Q: The target is a DUF7718 domain-containing protein from Natrialbaceae.

Target sequence: MKRSFELSEYAGRPYHLVIRGEPDLTDPDEFAVTVYYNDPERGSSIPVARIDTDHGQSHLDKLFLEDAPKEWMDIDLWDAVDYLIDHHPEYARKHRDLTER

Starting nanobody, numbered sequentially: QVQLVESGGGLAKPGGSLRLSCVATGTIFSIYLMGWYRQAPGKDRELVAEIVIGGVKNYADSVKGRFTISRDDAKNAVYLQMSDLKSEDTAVYYCNIIFREIVGGTTRNYEYWGQGTRVTVSS

Computed backbone of the complex, before any changes:
């Protein structure tokens, strides 16, 4: 099951949050929460950060950084949503600073 | 036990306005998601608007610019301000929440639906 939300813009770039959960979004067994933006020149979505359960435990991937290690967390879907909404402006700023050099 | 109390539906003319309210009562630690769905006769239930803890909102394309969702966490309430109403907005509107309960250090999330409130838009 999937849900998408529009986050605030940073420097004219709108960011989005997508939530995926199985079997549903209430208390899923497996989930992913991704912050991304769309690159209209490439026609592709560029992920900035993600919290997911792919490696047997919830973890944060700071995808705006090269080679960032996974940050392991004890967090469910809705706490992960709250976390990424709260931190996305910081991640957007850092990503833009790194790519605008 | 959690209850959802919906109000504010009724009859409106095209171009008119209505405000729907939904108040959640009972044993609730926090509400992560609050939203409005609608079902017109002979159609499937569809999302109208939703708002996440932290204030991030999502709207169906058909209501963008006309409807506004908001929440009041102190009252455990969600509101739908409906403006520039059209006949296509005629439906039963349902409140929906996903909320957390914590019992003995154990976290559980639940989904609840309201009974619905009817909105009729006719000339």
């Amino acid at each position: 099951m999937k849900r998408s939300f529009e986050l605030s813009e940073y420097a004219g770039r709108p960011y989005h949050l997508v939530i995926r959960g199985e079997p549903d979004l209430t208390d899923p067994d497996e989930f992913a929460v991704t912050v991304y933006y769309n690159d209209p020149e490439r026609g592709s979505s560029i992920p900035v950060a993600r919290i997911d359960t792919d490696h047997g435990q919830s973890h944060l991937d700071k995808l705006f950084l090269e080679d960032a290690p996974k940050e392991w967390m004890d967090i469910d879907l809705w706490d992960a949503v709250d976390y990424l909404i709260d931190h996305h402006p910081e991640y957007a700023r850092k990503h833009r600073d790194l790519t605008e050099r | 036990q959690v209850q959802l109390v919906e109000s504010g539906g009724g009859l409106a003319k095209p171009g008119g306005s209505l405000r729907l309210s939904c108040v959640a009562t009972g044993t609730i630690f926090s509400i992560y998601l609050m939203g409005w769905y609608r079902q017109a006769p002979g159609k499937d239930r569809e999302l109208v608007a939703e708002i996440v803890i932290g204030g991030v909102k999502n709207y169906a394309d058909s209501v963008k610019g006309r409807f506004t969702i908001s929440r009041d966490d102190a009252k455990n309430a969600v509101y739908l301000q409906m403006s520039d109403l059209k006949s296509e907005d005629t439906a039963v509107y349902y409140c929906n929440i996903i909320f957390r309960e914590i019992v003995g250090g154990t976290t559980r999330n639940y989904e609840y639906w309201g009974q619905g409130t009817r909105v009729t838009v006719s000339s």

A: All structures and binding outcomes here are computed predictions, not measurements.

Q: If the binder gets V52→I, does binding suffer?

A: No, it is predicted to hold steady. In CDR2, isoleucine keeps valine's contacts with target F5 and I85 and also reaches W78, while binder E50 stops packing against target R3. The starting design remains the current lead.

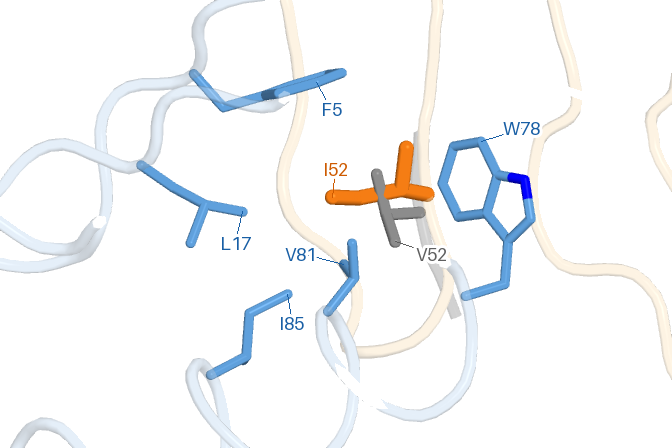
V52→I, with the old side chain gray, the new one orange, and target residues including F5, W78 and I85 blue. Each close-up shows one of several predicted models, with close polar atoms joined by dashes; a bond that most other predictions lack is treated as absent in the text.

Q: Where does Y32→F/V52→I land relative to the current lead?

A: Above it in the predictions, so both substitutions carry forward. In CDR1, F32 still rests against target W78 but gives up tyrosine's hydrogen bond to D79. Since V52→I alone changes little, the gain probably comes from removing that hydroxyl, possibly in concert with the larger I52.

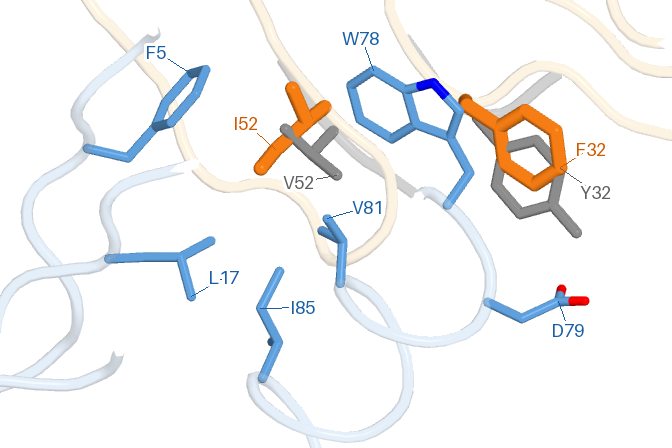
Y32→F/V52→I near target F5, W78, D79 and I85.

Q: Is binding better after S30→R/N109→H, or not?

A: Better, as modelled, and this becomes the current lead. In CDR3, H109 trades asparagine's hydrogen bonds to target T26 and D76 for a side-chain bond to D27 and packing against W78. In CDR1, R30 grazes target D82, where serine had no stable contact. Binder E111 gains a salt bridge to target R3, and I52 loses its contact with target W78. Neither substitution can be credited alone.

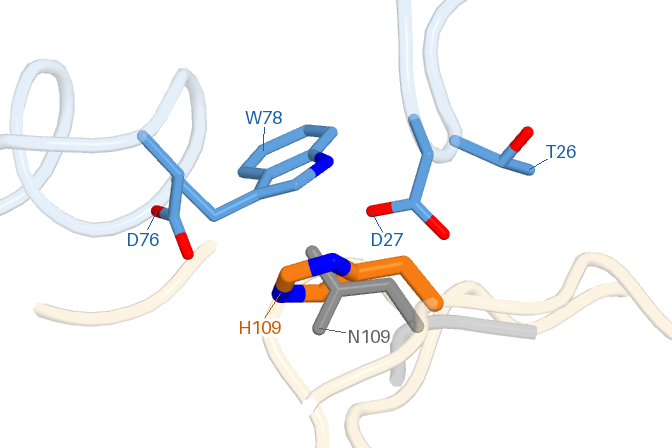
N109→H beside target T26, D27, D76 and W78.

Q: How does I53→L/H109→M affect the thermodynamic favourability of binding?

A: Predicted favourability drops sharply. Methionine still packs against target T26 and W78 but loses histidine's contacts with D27, and the salt bridge from binder E111 goes too. CDR2 position 53 only brushes target D82 and I85 either way, making position 109 the likelier cause.

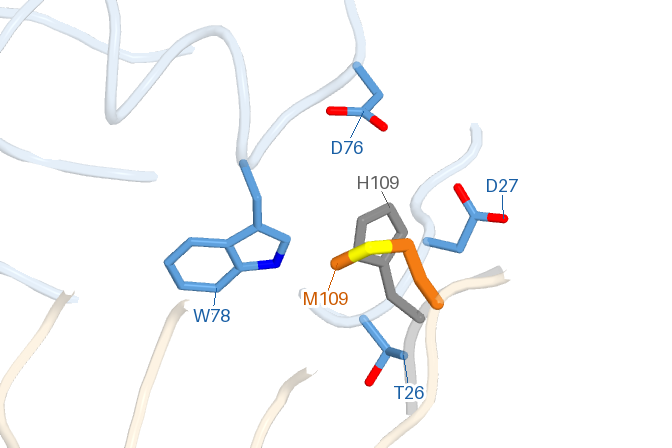
H109→M among target T26, D27, D76 and W78.

Q: Would Y110→W hurt binding?

A: No, expected binding is about the same, and the current lead stands. Either ring at this CDR3 position only skims target T26, so the extra bulk seems to offer little. Binder E111 loses its salt bridge to target R3 without evident cost.

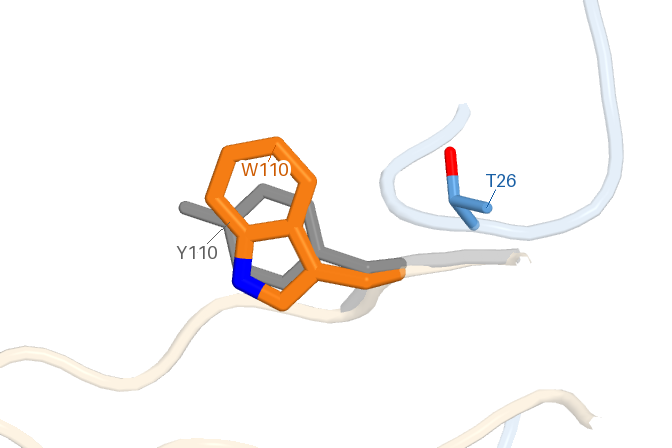
Y110→W next to target T26.

Q: Where does the L33→D variant fall against the current lead?

A: Far below it, by prediction. Leucine in CDR1 lies against target F5 and W78, and burying a charge beside those aromatic rings is probably costly. The variant cannot be placed reliably on the target, so its contacts are unknown.

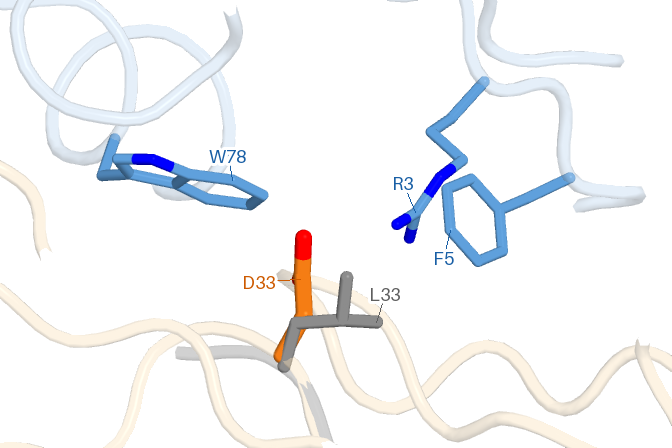
L33→D overlaid on the earlier design's pose, with target R3, F5 and W78.

Q: Does L33→D/Y110→N make binding better, or not?

A: It is predicted to be much worse, again with no dependable binding arrangement. Binder Y110 has only a glancing contact to lose, and L33→D is damaging enough alone. Asparagine at 110 does not rescue it.

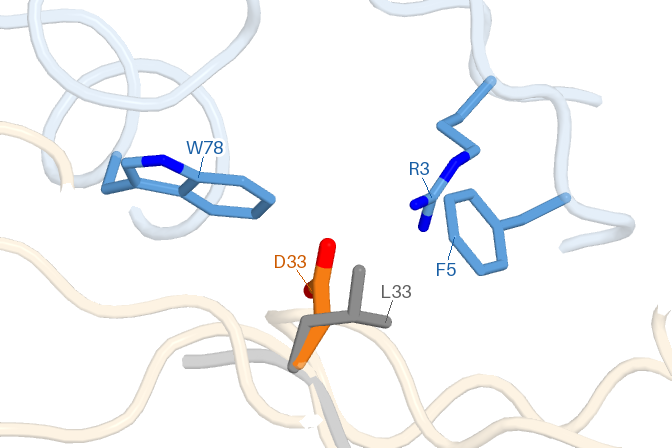
L33→D in the double variant, overlaid on the earlier design's pose near target R3, F5 and W78.

Q: What happens to the favourability of binding with R100→Y/H109→L?

A: Computed favourability falls steeply, and the variant's placement is uncertain. In the current lead's CDR3, R100 forms salt bridges with target D76 and D79, and H109 hydrogen-bonds to target D27. Removing both partners for these acidic residues plausibly explains the loss, though their shares cannot be separated.

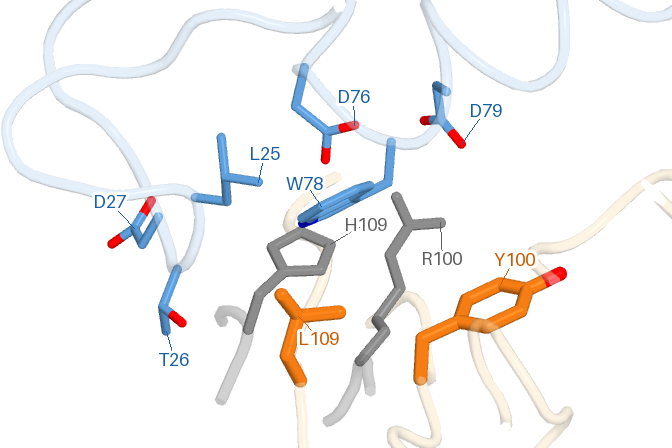
R100→Y/H109→L with target D27, D76, W78 and D79.

Q: If I52→Y/R100→A is made, does binding suffer?

A: Yes, predicted binding suffers badly. Binder Y52 leaves target F5, packs against W78, V81 and I85, and hydrogen-bonds to D82. Alanine at 100 loses both salt bridges and makes no lasting contact. Tyrosine's new contacts apparently cannot compensate, and its bulk may itself do harm.

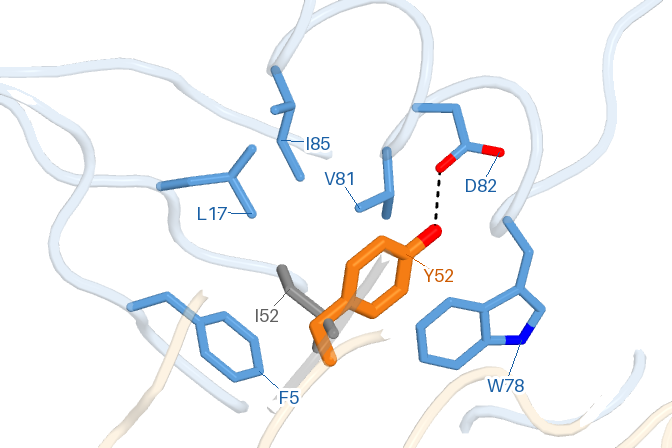
I52→Y amid target F5, W78, V81, D82 and I85.

Q: Where does E50→L land?

A: Above the current lead in predicted binding, so it takes over. In CDR2, leucine gives up glutamate's salt bridge to target R3 and packs against both R3 and F5. Binder I52, I53 and I98 gain contacts with target W78, V81 and L25 respectively, although binder L33 loses F5 and E111 loses its salt bridge. This stretch of target strand seems to reward nonpolar packing over charge pairing.

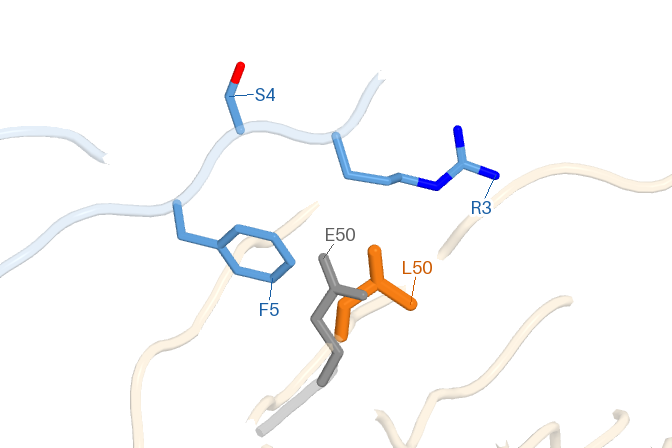
E50→L beside target R3, S4 and F5.

Q: Is binding better after H109→K?

A: No, it is modelled as far worse. Lysine forms salt bridges with target D27 and D76 but loses histidine's packing against W78 and its hydrogen bonds to D27, including the backbone one. Shape and hydrogen-bond geometry appear to matter more here than positive charge.

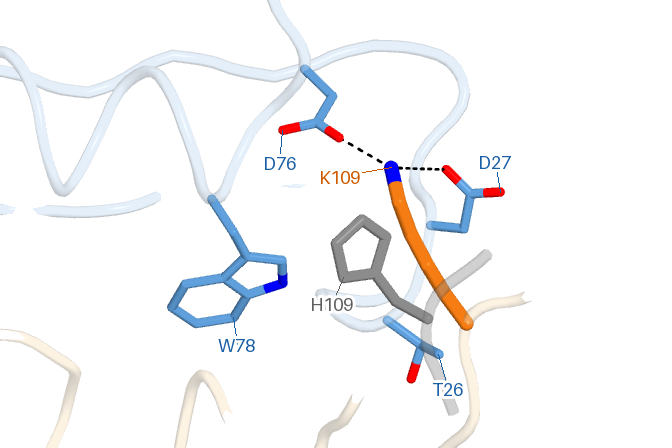
H109→K with target T26, D27, D76 and W78.

Q: How does I98→T affect how favourable binding is?

A: Predicted favourability goes down. At this CDR3 position, threonine keeps the contact with target W78 but loses L25, and binder I53 comes away from target V81. The smaller, more polar side chain probably fills this hydrophobic spot less well.

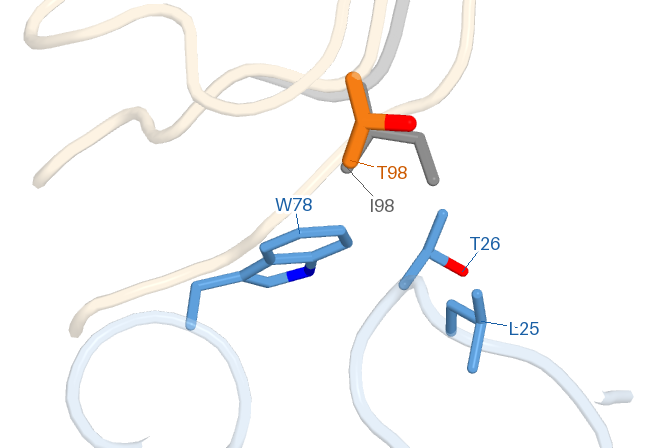
I98→T near target L25, T26 and W78.

Q: Would binding suffer with I52→T/N58→S/R100→L?

A: Yes, severely, according to the prediction, which yields no trustworthy placement. The substitutions disturb I52's packing against target F5, W78 and I85, alter the CDR2 residue that hydrogen-bonds to target S4, and remove R100's charge. Blame cannot be divided among the three.

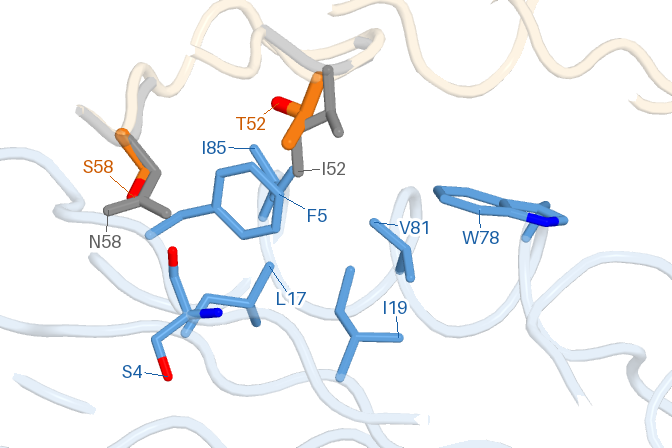
I52→T/N58→S overlaid on the earlier design's pose, with target S4, F5, W78 and I85.

Q: How does L50→Y/N58→T/R108→Y stand against the current lead?

A: Below it, as computed. Binder Y50 keeps packing against target R3 and F5 and adds a hydrogen bond to R3. T58 retains the bond to target S4's backbone but no longer packs against that residue, and Y108 in CDR3 loses arginine's faint touch on target D27. These small changes do not clearly explain the decline.

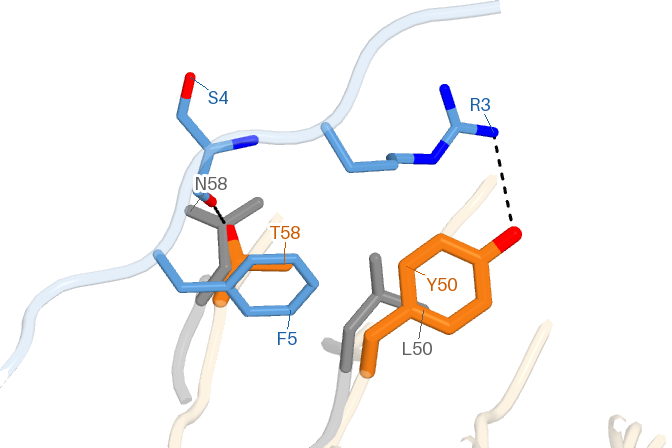
L50→Y/N58→T along target R3, S4 and F5.

Q: Is binding better with L33→F/N58→F, or not?

A: It is expected to be far worse, with no reliable docking position. Phenylalanine at 58 cannot make asparagine's side-chain hydrogen bond to target S4, and at 33 it may crowd target W78, where leucine sits. Either could be responsible.

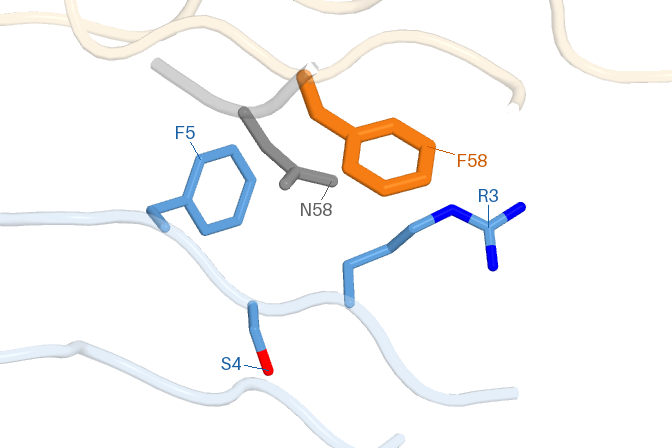
N58→F beside target R3, S4 and F5.

Q: What does F29→Y/N58→S/I102→V do to the favourability of binding?

A: Predicted favourability rises, making this the current lead. Binder S58 keeps the hydrogen bond to target S4's backbone and the contact with F5, while shedding the packing against S4. Positions 29 in CDR1 and 102 in CDR3 have no persistent target contact before or after, so the contacts leave the gain unexplained.

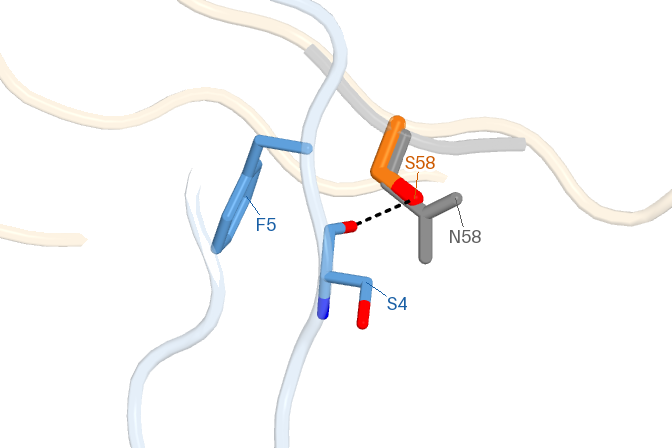
N58→S with target S4 and F5.

Q: Which design is best overall?

A: That last variant, predicted to bind far better than the start. It carries F29→Y/S30→R/Y32→F/E50→L/V52→I/N58→S/I102→V/N109→H.

Final sequence: QVQLVESGGGLAKPGGSLRLSCVATGTIYRIFLMGWYRQAPGKDRELVALIIIGGVKSYADSVKGRFTISRDDAKNAVYLQMSDLKSEDTAVYYCNIIFREVVGGTTRHYEYWGQGTRVTVSS

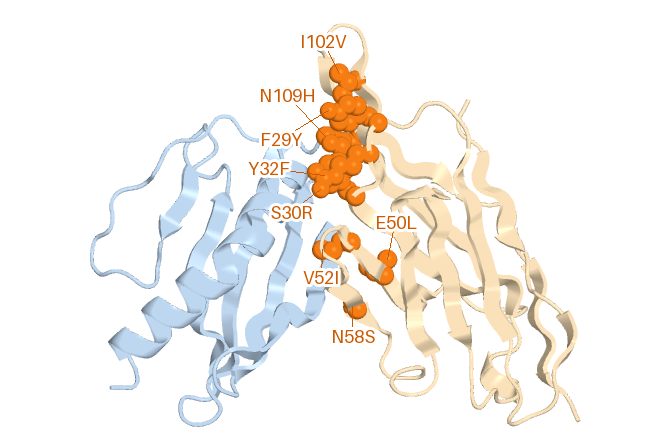
The final complex, with the target pale blue, the binder pale orange and side chains that differ from the start as orange spheres.

Q: What does this target want from a binder?

A: The predictions favour a hydrophobic core with specific polar contacts around it. Binder F32, L33, I52, I98 and H109 gather around target W78, while binder L50, I52 and V56 cover target F5. Mid-sized aliphatic side chains suit positions 33, 50, 52 and 98.

Around that core, the favoured design has arginine at 100 pairing with target D76 and D79, histidine at 109 bonding to target D27, and a small polar residue at 58 bonding to target S4's backbone. Binder R30 also ends up in a salt bridge with target D82.

The predictions argue against aspartate at 33, threonine at 98 and lysine at 109. Every variant that replaces R100 or H109 fares far worse, although R100 is only ever changed alongside other residues. Aromatic residues at 33, 50, 52 and 58 also look risky, with the same caveat.